# Side-chain edits in an antibody Fv modelled against a helix-turn-helix regulator

The starting design is an antibody Fv whose heavy chain (HC) and light chain (LC) both rest on a bacterial helix-turn-helix transcriptional regulator. All structures and binding effects described here are computed, not measured.

Target sequence: MPDETGHPALDEMELGAMFAALADPLRRQVVLTLAASQDTVRHCSAFDLPVTKATRTHHFRVLRESGLIRQVDCGNARTNRLRWDDLRARFPDLVALLQAEAEAQAAHGTREGAARPDPEATRI

Starting design: VH: EVQLVQSGAEVKKPGSSVKVSCKASGGSLRPHPISWVRQAPGQGLEWMGVIEPLDGIRNYAQKFQGRVTITADESTSTAYMELSSLRSEDTAVYYCARLYYDPSTDRYEDYWGQGTLVTVSS VL: NFMLTQPHSVSESPGKTVTISCTRSSGSIDDVYDQWYQQRPGSAPTTVIYDDSNRPSGVPDRFSGSIDSSSNSASLTISGLKTEDEADYYCQSFDASLETQVFGGGTKLTVL

Folding the sequences together gives this model.
Amino acid sequence: MPDETGHPALDEMELGAMFAALADPLRRQVVLTLAASQDTVRHCSAFDLPVTKATRTHHFRVLRESGLIRQVDCGNARTNRLRWDDLRARFPDLVALLQAEAEAQAAHGTREGAARPDPEATRI
Amino acid sequence: EVQLVQSGAEVKKPGSSVKVSCKASGGSLRPHPISWVRQAPGQGLEWMGVIEPLDGIRNYAQKFQGRVTITADESTSTAYMELSSLRSEDTAVYYCARLYYDPSTDRYEDYWGQGTLVTVSS
Amino acid sequence: NFMLTQPHSVSESPGKTVTISCTRSSGSIDDVYDQWYQQRPGSAPTTVIYDDSNRPSGVPDRFSGSIDSSSNSASLTISGLKTEDEADYYCQSFDASLETQVFGGGTKLTVL
Repeated sequence: MPDETGHPALDEMELGAMFAALADPLRRQVVLTLAASQDTVRHCSAFDLPVTKATRTHHFRVLRESGLIRQVDCGNARTNRLRWDDLRARFPDLVALLQAEAEAQAAHGTREGAARPDPEATRI
Repeated sequence: EVQLVQSGAEVKKPGSSVKVSCKASGGSLRPHPISWVRQAPGQGLEWMGVIEPLDGIRNYAQKFQGRVTITADESTSTAYMELSSLRSEDTAVYYCARLYYDPSTDRYEDYWGQGTLVTVSS
Repeated sequence: NFMLTQPHSVSESPGKTVTISCTRSSGSIDDVYDQWYQQRPGSAPTTVIYDDSNRPSGVPDRFSGSIDSSSNSASLTISGLKTEDEADYYCQSFDASLETQVFGGGTKLTVL
């Protein structure tokens, strides 16, 4: 039951919806990328997903409606961040799991994948 | 129904600053970003920057970096754009704008302020 | 950094169809969403297309937007032209590297 911006309220966030969202490897890649950085606001294109623009939009809608991310519409661009404070309030063990997985991926490098980053100062 | 109402026209001297307000009447600034766009006489639209009121995150066009400050006051539902070190080429109409997604209609709702003329002359 | 190039002007008769182009000079138009704005003389702009091809509430369906990946361009098509469509039209796209917005130079549509 999303609010006026398409986000579940804190008390409407459900763990099953979050696990369903995380089951997809591309959506999991998005969440872990956001979890690895303290500066967590990213446009949907910054995640190098090997899908059409329409499919990318669908994946971010699923993440938003699960309560894992907050999406902000900046006109013709949408930026995304993890709902850290809300997730800590309701699901602190999930937060711990996501942080541990993000750290483990960073230690072993990113094997799952999209094309390598553009070496010319691409930012995520 | 939501409207964006801007402050009135201003005449400024070179080197001074101007602060234009943009009030969301009938609604709140949150959760939607407010963009600022200007248009010099006889010229096209020029994007200045945006504020995301929920997080306070701001992005400015490179041309205005260091001269523009965009802020929001949630208690009064008002966004502000301040431009410093004014020059004659800053003479323009300044607009605030908001385009936001309404999940109940699956459509974007488009709102623009009426514009604020800022004239920079000696 | 990129530019959006639009024709300076276009004209067409009432009832006919016009297409206004918007070509992105670098970076893929497929990675971001483009918007189109209409500005009638003496008025604030209004959004007529968002997310490449969608219309905000109140915009008639004779306005349509499209993307062509091979030319790296967006297009605004207006069918059934009315005299009230005479306006300036601007495209806008996102610069993902700077996280900023870019407007095209604008196109004056004359309905004769």

Numbering runs sequentially along each chain and follows no antibody scheme. Binder residues carry the prefix HC or LC, and unprefixed residues belong to the target.

CDR-H1 and CDR-H2 lie over T5, R70, V72 to C74 and R81, while CDR-H3 reaches E4, R61, D73 and R78. CDR-L1 meets the helical residues K53, R56 and T57 and the loop residue N76. CDR-L2 forms salt bridges with K53 and R78, and CDR-L3 contacts H43, N76 and A77.

## LC F94I

The predicted effect of LC F94I is to weaken binding greatly relative to the starting design. The CDR-L3 phenylalanine rests against the target loop residues H43 and A77, whereas the isoleucine design has no reliable pose. A branched aliphatic group may be a poor substitute for the flat ring. The edit is dropped.

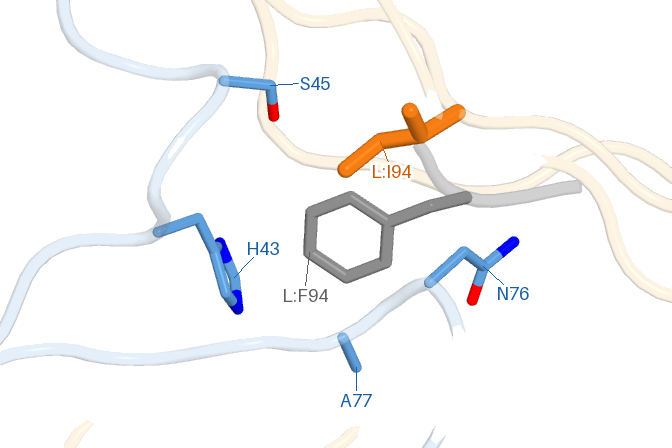
LC F94I, with the old side chain in gray, the new one in orange and target residues H43, S45, N76 and A77 in blue. Throughout, dashed lines are the polar contacts of just the one model drawn; the text follows the consensus of the predictions, so the two can differ.

## HC P103A

Next to the starting design, the HC P103A variant is predicted to bind better. The CDR-H3 proline simply lies against E4, but alanine forms a backbone-to-backbone hydrogen bond with it and touches T5. Alanine has the amide hydrogen that proline lacks, which may explain the gain. HC S104 also meets E4, although HC D102 comes close to that like charge and HC Y108 loses its hydrogen bond to R78. The edit is carried forward.

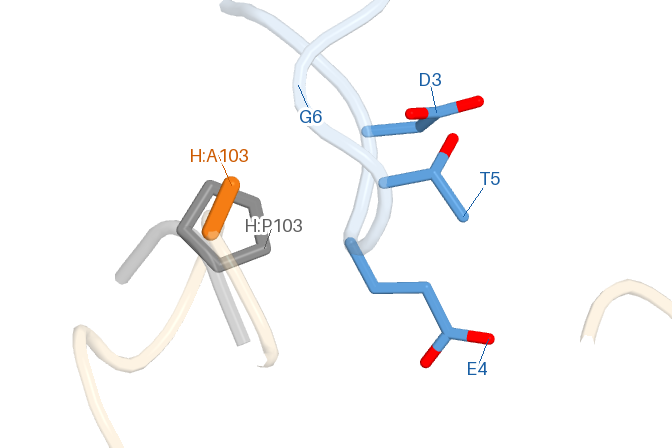
HC P103A with target residues D3, E4, T5 and G6.

## LC F94H

Following LC F94H, the target is expected to be bound far more weakly than by the best design so far. The variant cannot be placed with confidence, so its contacts are unknown. Histidine is aromatic but smaller and more polar than phenylalanine. Taken with the isoleucine result, this suggests that H43 and A77 suit a partner that is both flat and hydrophobic. Phenylalanine stays.

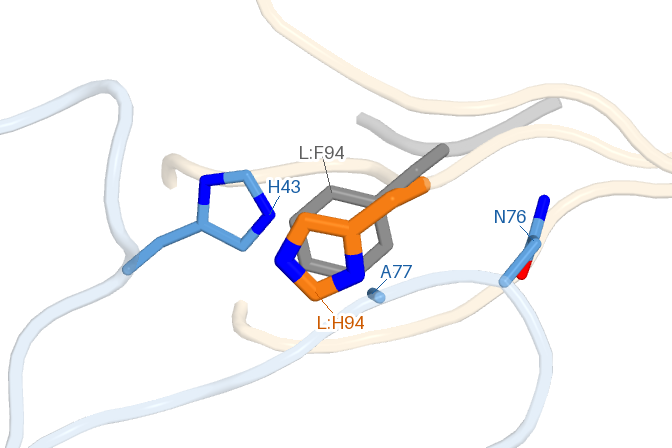
LC F94H with target residues H43, N76 and A77.

## LC Y33V

What LC Y33V does is reduce predicted binding. The CDR-L1 tyrosine lies along K53 and N76 and hydrogen-bonds to T57. Valine preserves the packing and backbone hydrogen bond at N76, but the helix contacts disappear and the pose shifts. It is probably too short to span loop and helix, and it has no hydroxyl to offer T57. Tyrosine is retained.

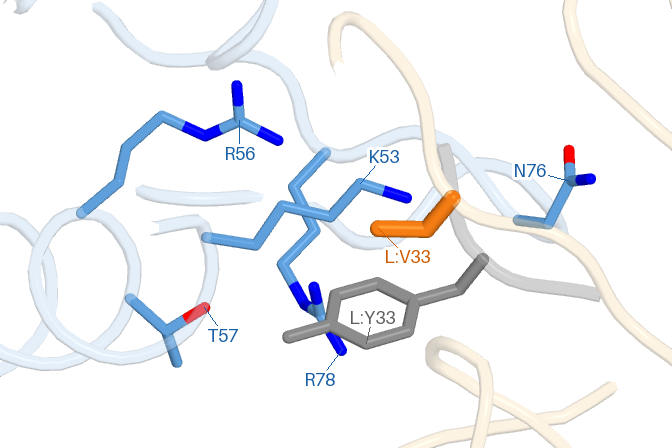
LC Y33V with target residues K53, R56, T57, N76 and R78.

## HC D55R

Compared with the best design so far, the HC D55R variant binds far worse in the model. The CDR-H2 aspartate forms a salt bridge with R81 on a target strand. Arginine still touches R81 but sets one positive charge beside another, and this exchange of attraction for repulsion is the likely cause. The edit is discarded.

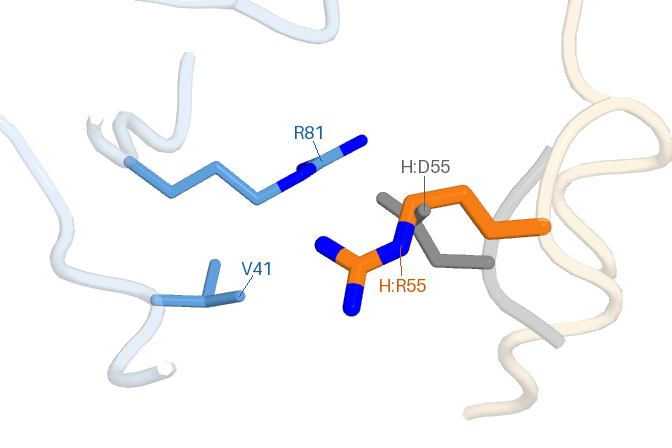
HC D55R with target residues V41 and R81.

## LC Q101R

After LC Q101R, binding is predicted to fall far below that of the best design so far. The CDR-L3 glutamine hydrogen-bonds to N76, a natural partner for a neutral amide. No dependable pose emerges with arginine, whose extra length or charge may be hard to accommodate beside this loop. Glutamine stays.

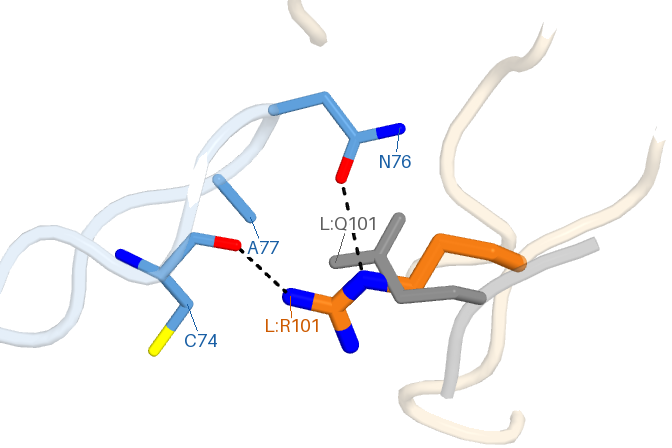
LC Q101R with target residues C74, N76 and A77.

## LC D31Y

The computed effect of LC D31Y is a large loss of binding. The CDR-L1 aspartate engages R56 through a backbone hydrogen bond, and the tyrosine design has no trustworthy placement. Tyrosine could in principle make the same bond, so that contact does not explain the loss. Added bulk or the removal of negative charge near a basic helix may contribute. The edit is not kept.

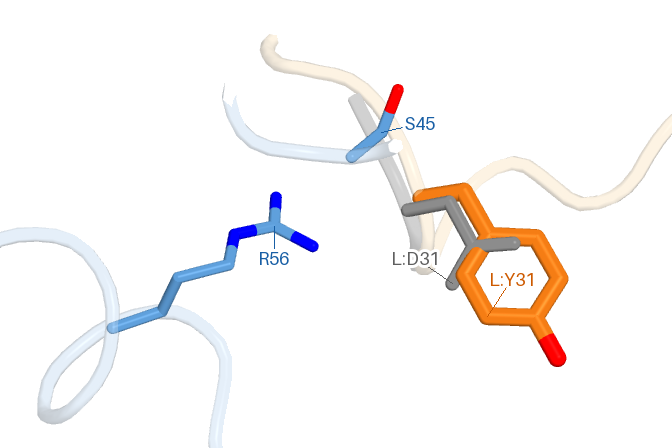
LC D31Y with target residues S45 and R56.

## LC V32E

Next to the best design so far, the LC V32E variant is predicted to bind better. Glutamate keeps valine's backbone hydrogen bond to K53 and adds a hydrogen bond to S45, while neighbouring LC Y33 gains one to the K53 backbone. The longer, polar side chain appears to reach a partner that valine cannot use. The edit joins HC P103A.

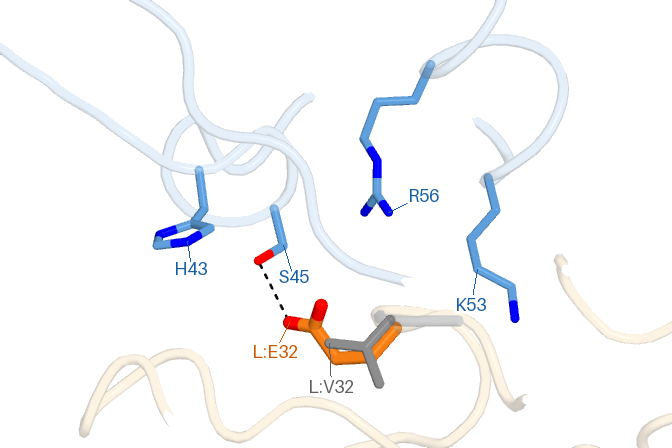
LC V32E with target residues H43, S45, K53 and R56.

## HC Y100G

Following HC Y100G, the target is expected to be bound about as well as by the best design so far. This CDR-H3 tyrosine only grazes E4 and D73, and glycine is similarly marginal at D73 and G75. The ring seems to contribute little in this setting. With no clear gain, tyrosine remains.

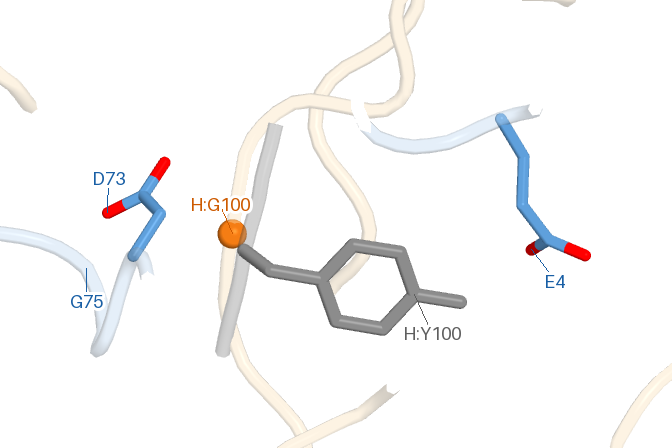
HC Y100G with target residues E4, D73 and G75.

## LC Q101D

What LC Q101D does is sharply reduce predicted binding. It removes the glutamine that hydrogen-bonds to N76, and the complex can no longer be modelled reliably. Because arginine also fares badly, the sign of the charge is unlikely to be the issue. The site more plausibly favors a neutral amide of glutamine's length. The edit is dropped.

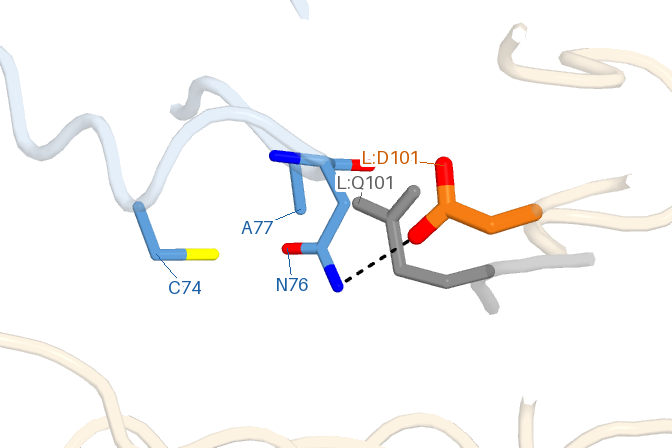
LC Q101D with target residues C74, N76 and A77.

## LC E32F

Against the best design so far, the LC E32F variant is computed to bind far worse. The backbone hydrogen bond to K53 survives, but the bond to S45 is lost. Valine lacks that bond too, so the size of the drop may also reflect a bulky hydrophobic ring in polar surroundings. Glutamate is retained.

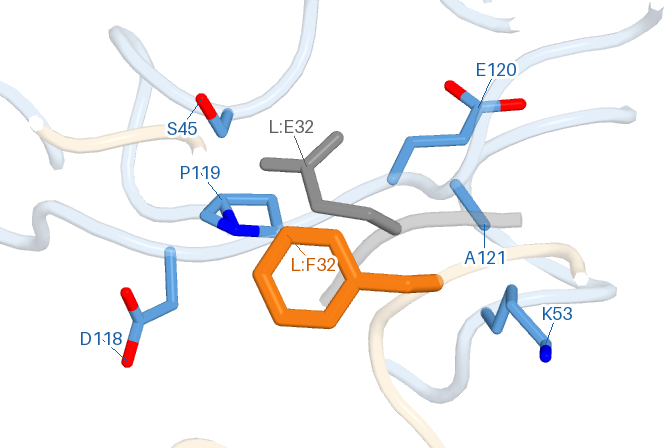
LC E32F with target residues S45, K53 and D118 to A121.

## HC P31D

After HC P31D, the target is predicted to be bound more tightly than by the best design so far. The CDR-H1 proline sits against E4 and T5, whereas aspartate merely brushes T5, R70 and V72, so its own contacts do not account for the gain.

The benefit may come through CDR-H3. There HC Y100 gains a hydrogen bond to E4, HC Y101 settles against T5 and HC D106 forms a salt bridge with R61. HC D102 is no longer close to the like charge of E4, though HC S104 also loses its E4 contact. The edit is carried forward.

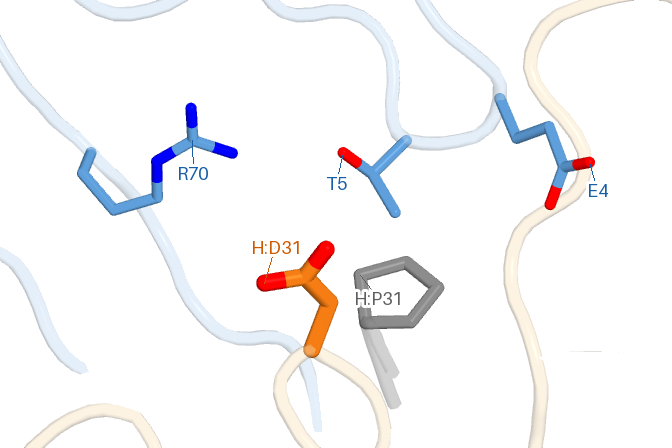
HC P31D with target residues E4, T5 and R70.

## HC Y101R

The modelled effect of HC Y101R is to strengthen binding. Tyrosine leans on T5, while arginine forms a salt bridge with D73 and a hydrogen bond to the G75 backbone. These apparently outweigh its proximity to positively charged R78.

Elsewhere, HC E52 gains a hydrogen bond to T79 and HC L54 moves from R70 to R81. HC D106 loses its salt bridge with R61, and HC Y108 its hydrogen bond to D73. The edit is kept.

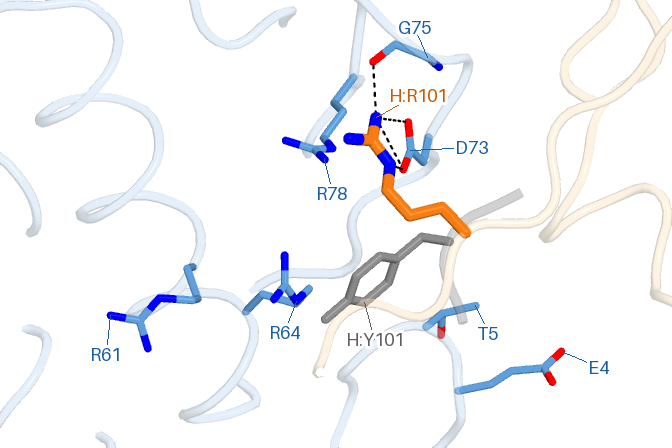
HC Y101R with target residues including T5, R61, D73, G75 and R78.

## LC E99T

Next to the best design so far, the LC E99T variant is predicted to bind about equally well. Both side chains rest against H43, suggesting that this CDR-L3 contact does not need a charge. HC L54 regains contact with R70, and HC D102 again approaches the like charge of E4. The edit is not adopted.

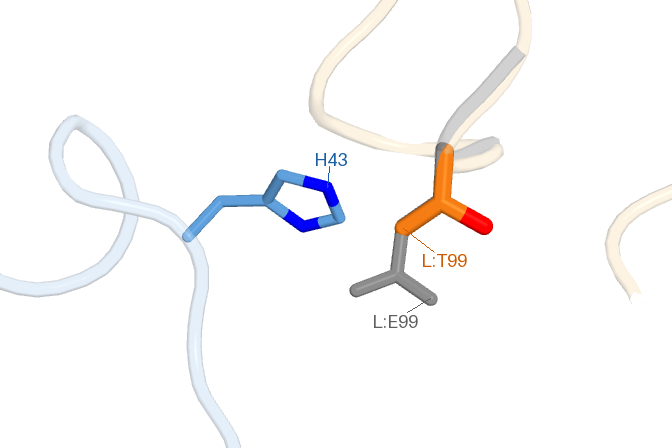
LC E99T with target residue H43.

## HC P31D + HC Y101R + HC P103A + LC V32E

Best design overall: VH: EVQLVQSGAEVKKPGSSVKVSCKASGGSLRDHPISWVRQAPGQGLEWMGVIEPLDGIRNYAQKFQGRVTITADESTSTAYMELSSLRSEDTAVYYCARLYRDASTDRYEDYWGQGTLVTVSS VL: NFMLTQPHSVSESPGKTVTISCTRSSGSIDDEYDQWYQQRPGSAPTTVIYDDSNRPSGVPDRFSGSIDSSSNSASLTISGLKTEDEADYYCQSFDASLETQVFGGGTKLTVL

This design is predicted to bind far better than the start, and its interface is modelled with confidence. In this complex HC D31 touches T5 and forms a salt bridge with R70, and HC E52 joins HC D55 in pairing with R81.

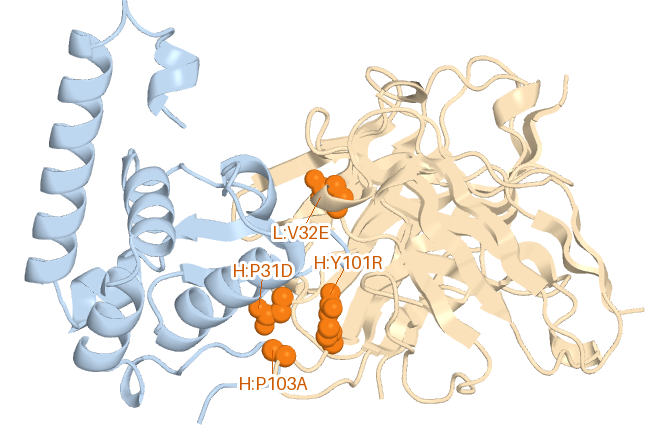
The whole final complex, with the target in pale blue, the binder in pale orange and the side chains that differ from the start as orange spheres.

## What the predictions favor against this target

On the light chain, the predictions favor a hydrophobic ring at LC 94 against H43 and A77, glutamine at LC 101 for N76, and tyrosine at LC 33 to link N76 with K53 and T57. They also prefer aspartate at LC 31 beside R56 and glutamate at LC 32 within reach of S45.

On the heavy chain, they favor complementary charges: aspartate at HC 55 for R81, aspartate at HC 31 near R70, and arginine at HC 101 for D73. Alanine at HC 103 leaves the backbone free to pair with E4. HC 100 and LC 99 appear more tolerant, though each is tested with only one substitute.

The changes to avoid, on these predictions, are a positive charge facing R81, bulky aromatics at LC 31 or LC 32, charged residues at LC 101, a short side chain at LC 33, and aliphatic or polar replacements for LC F94.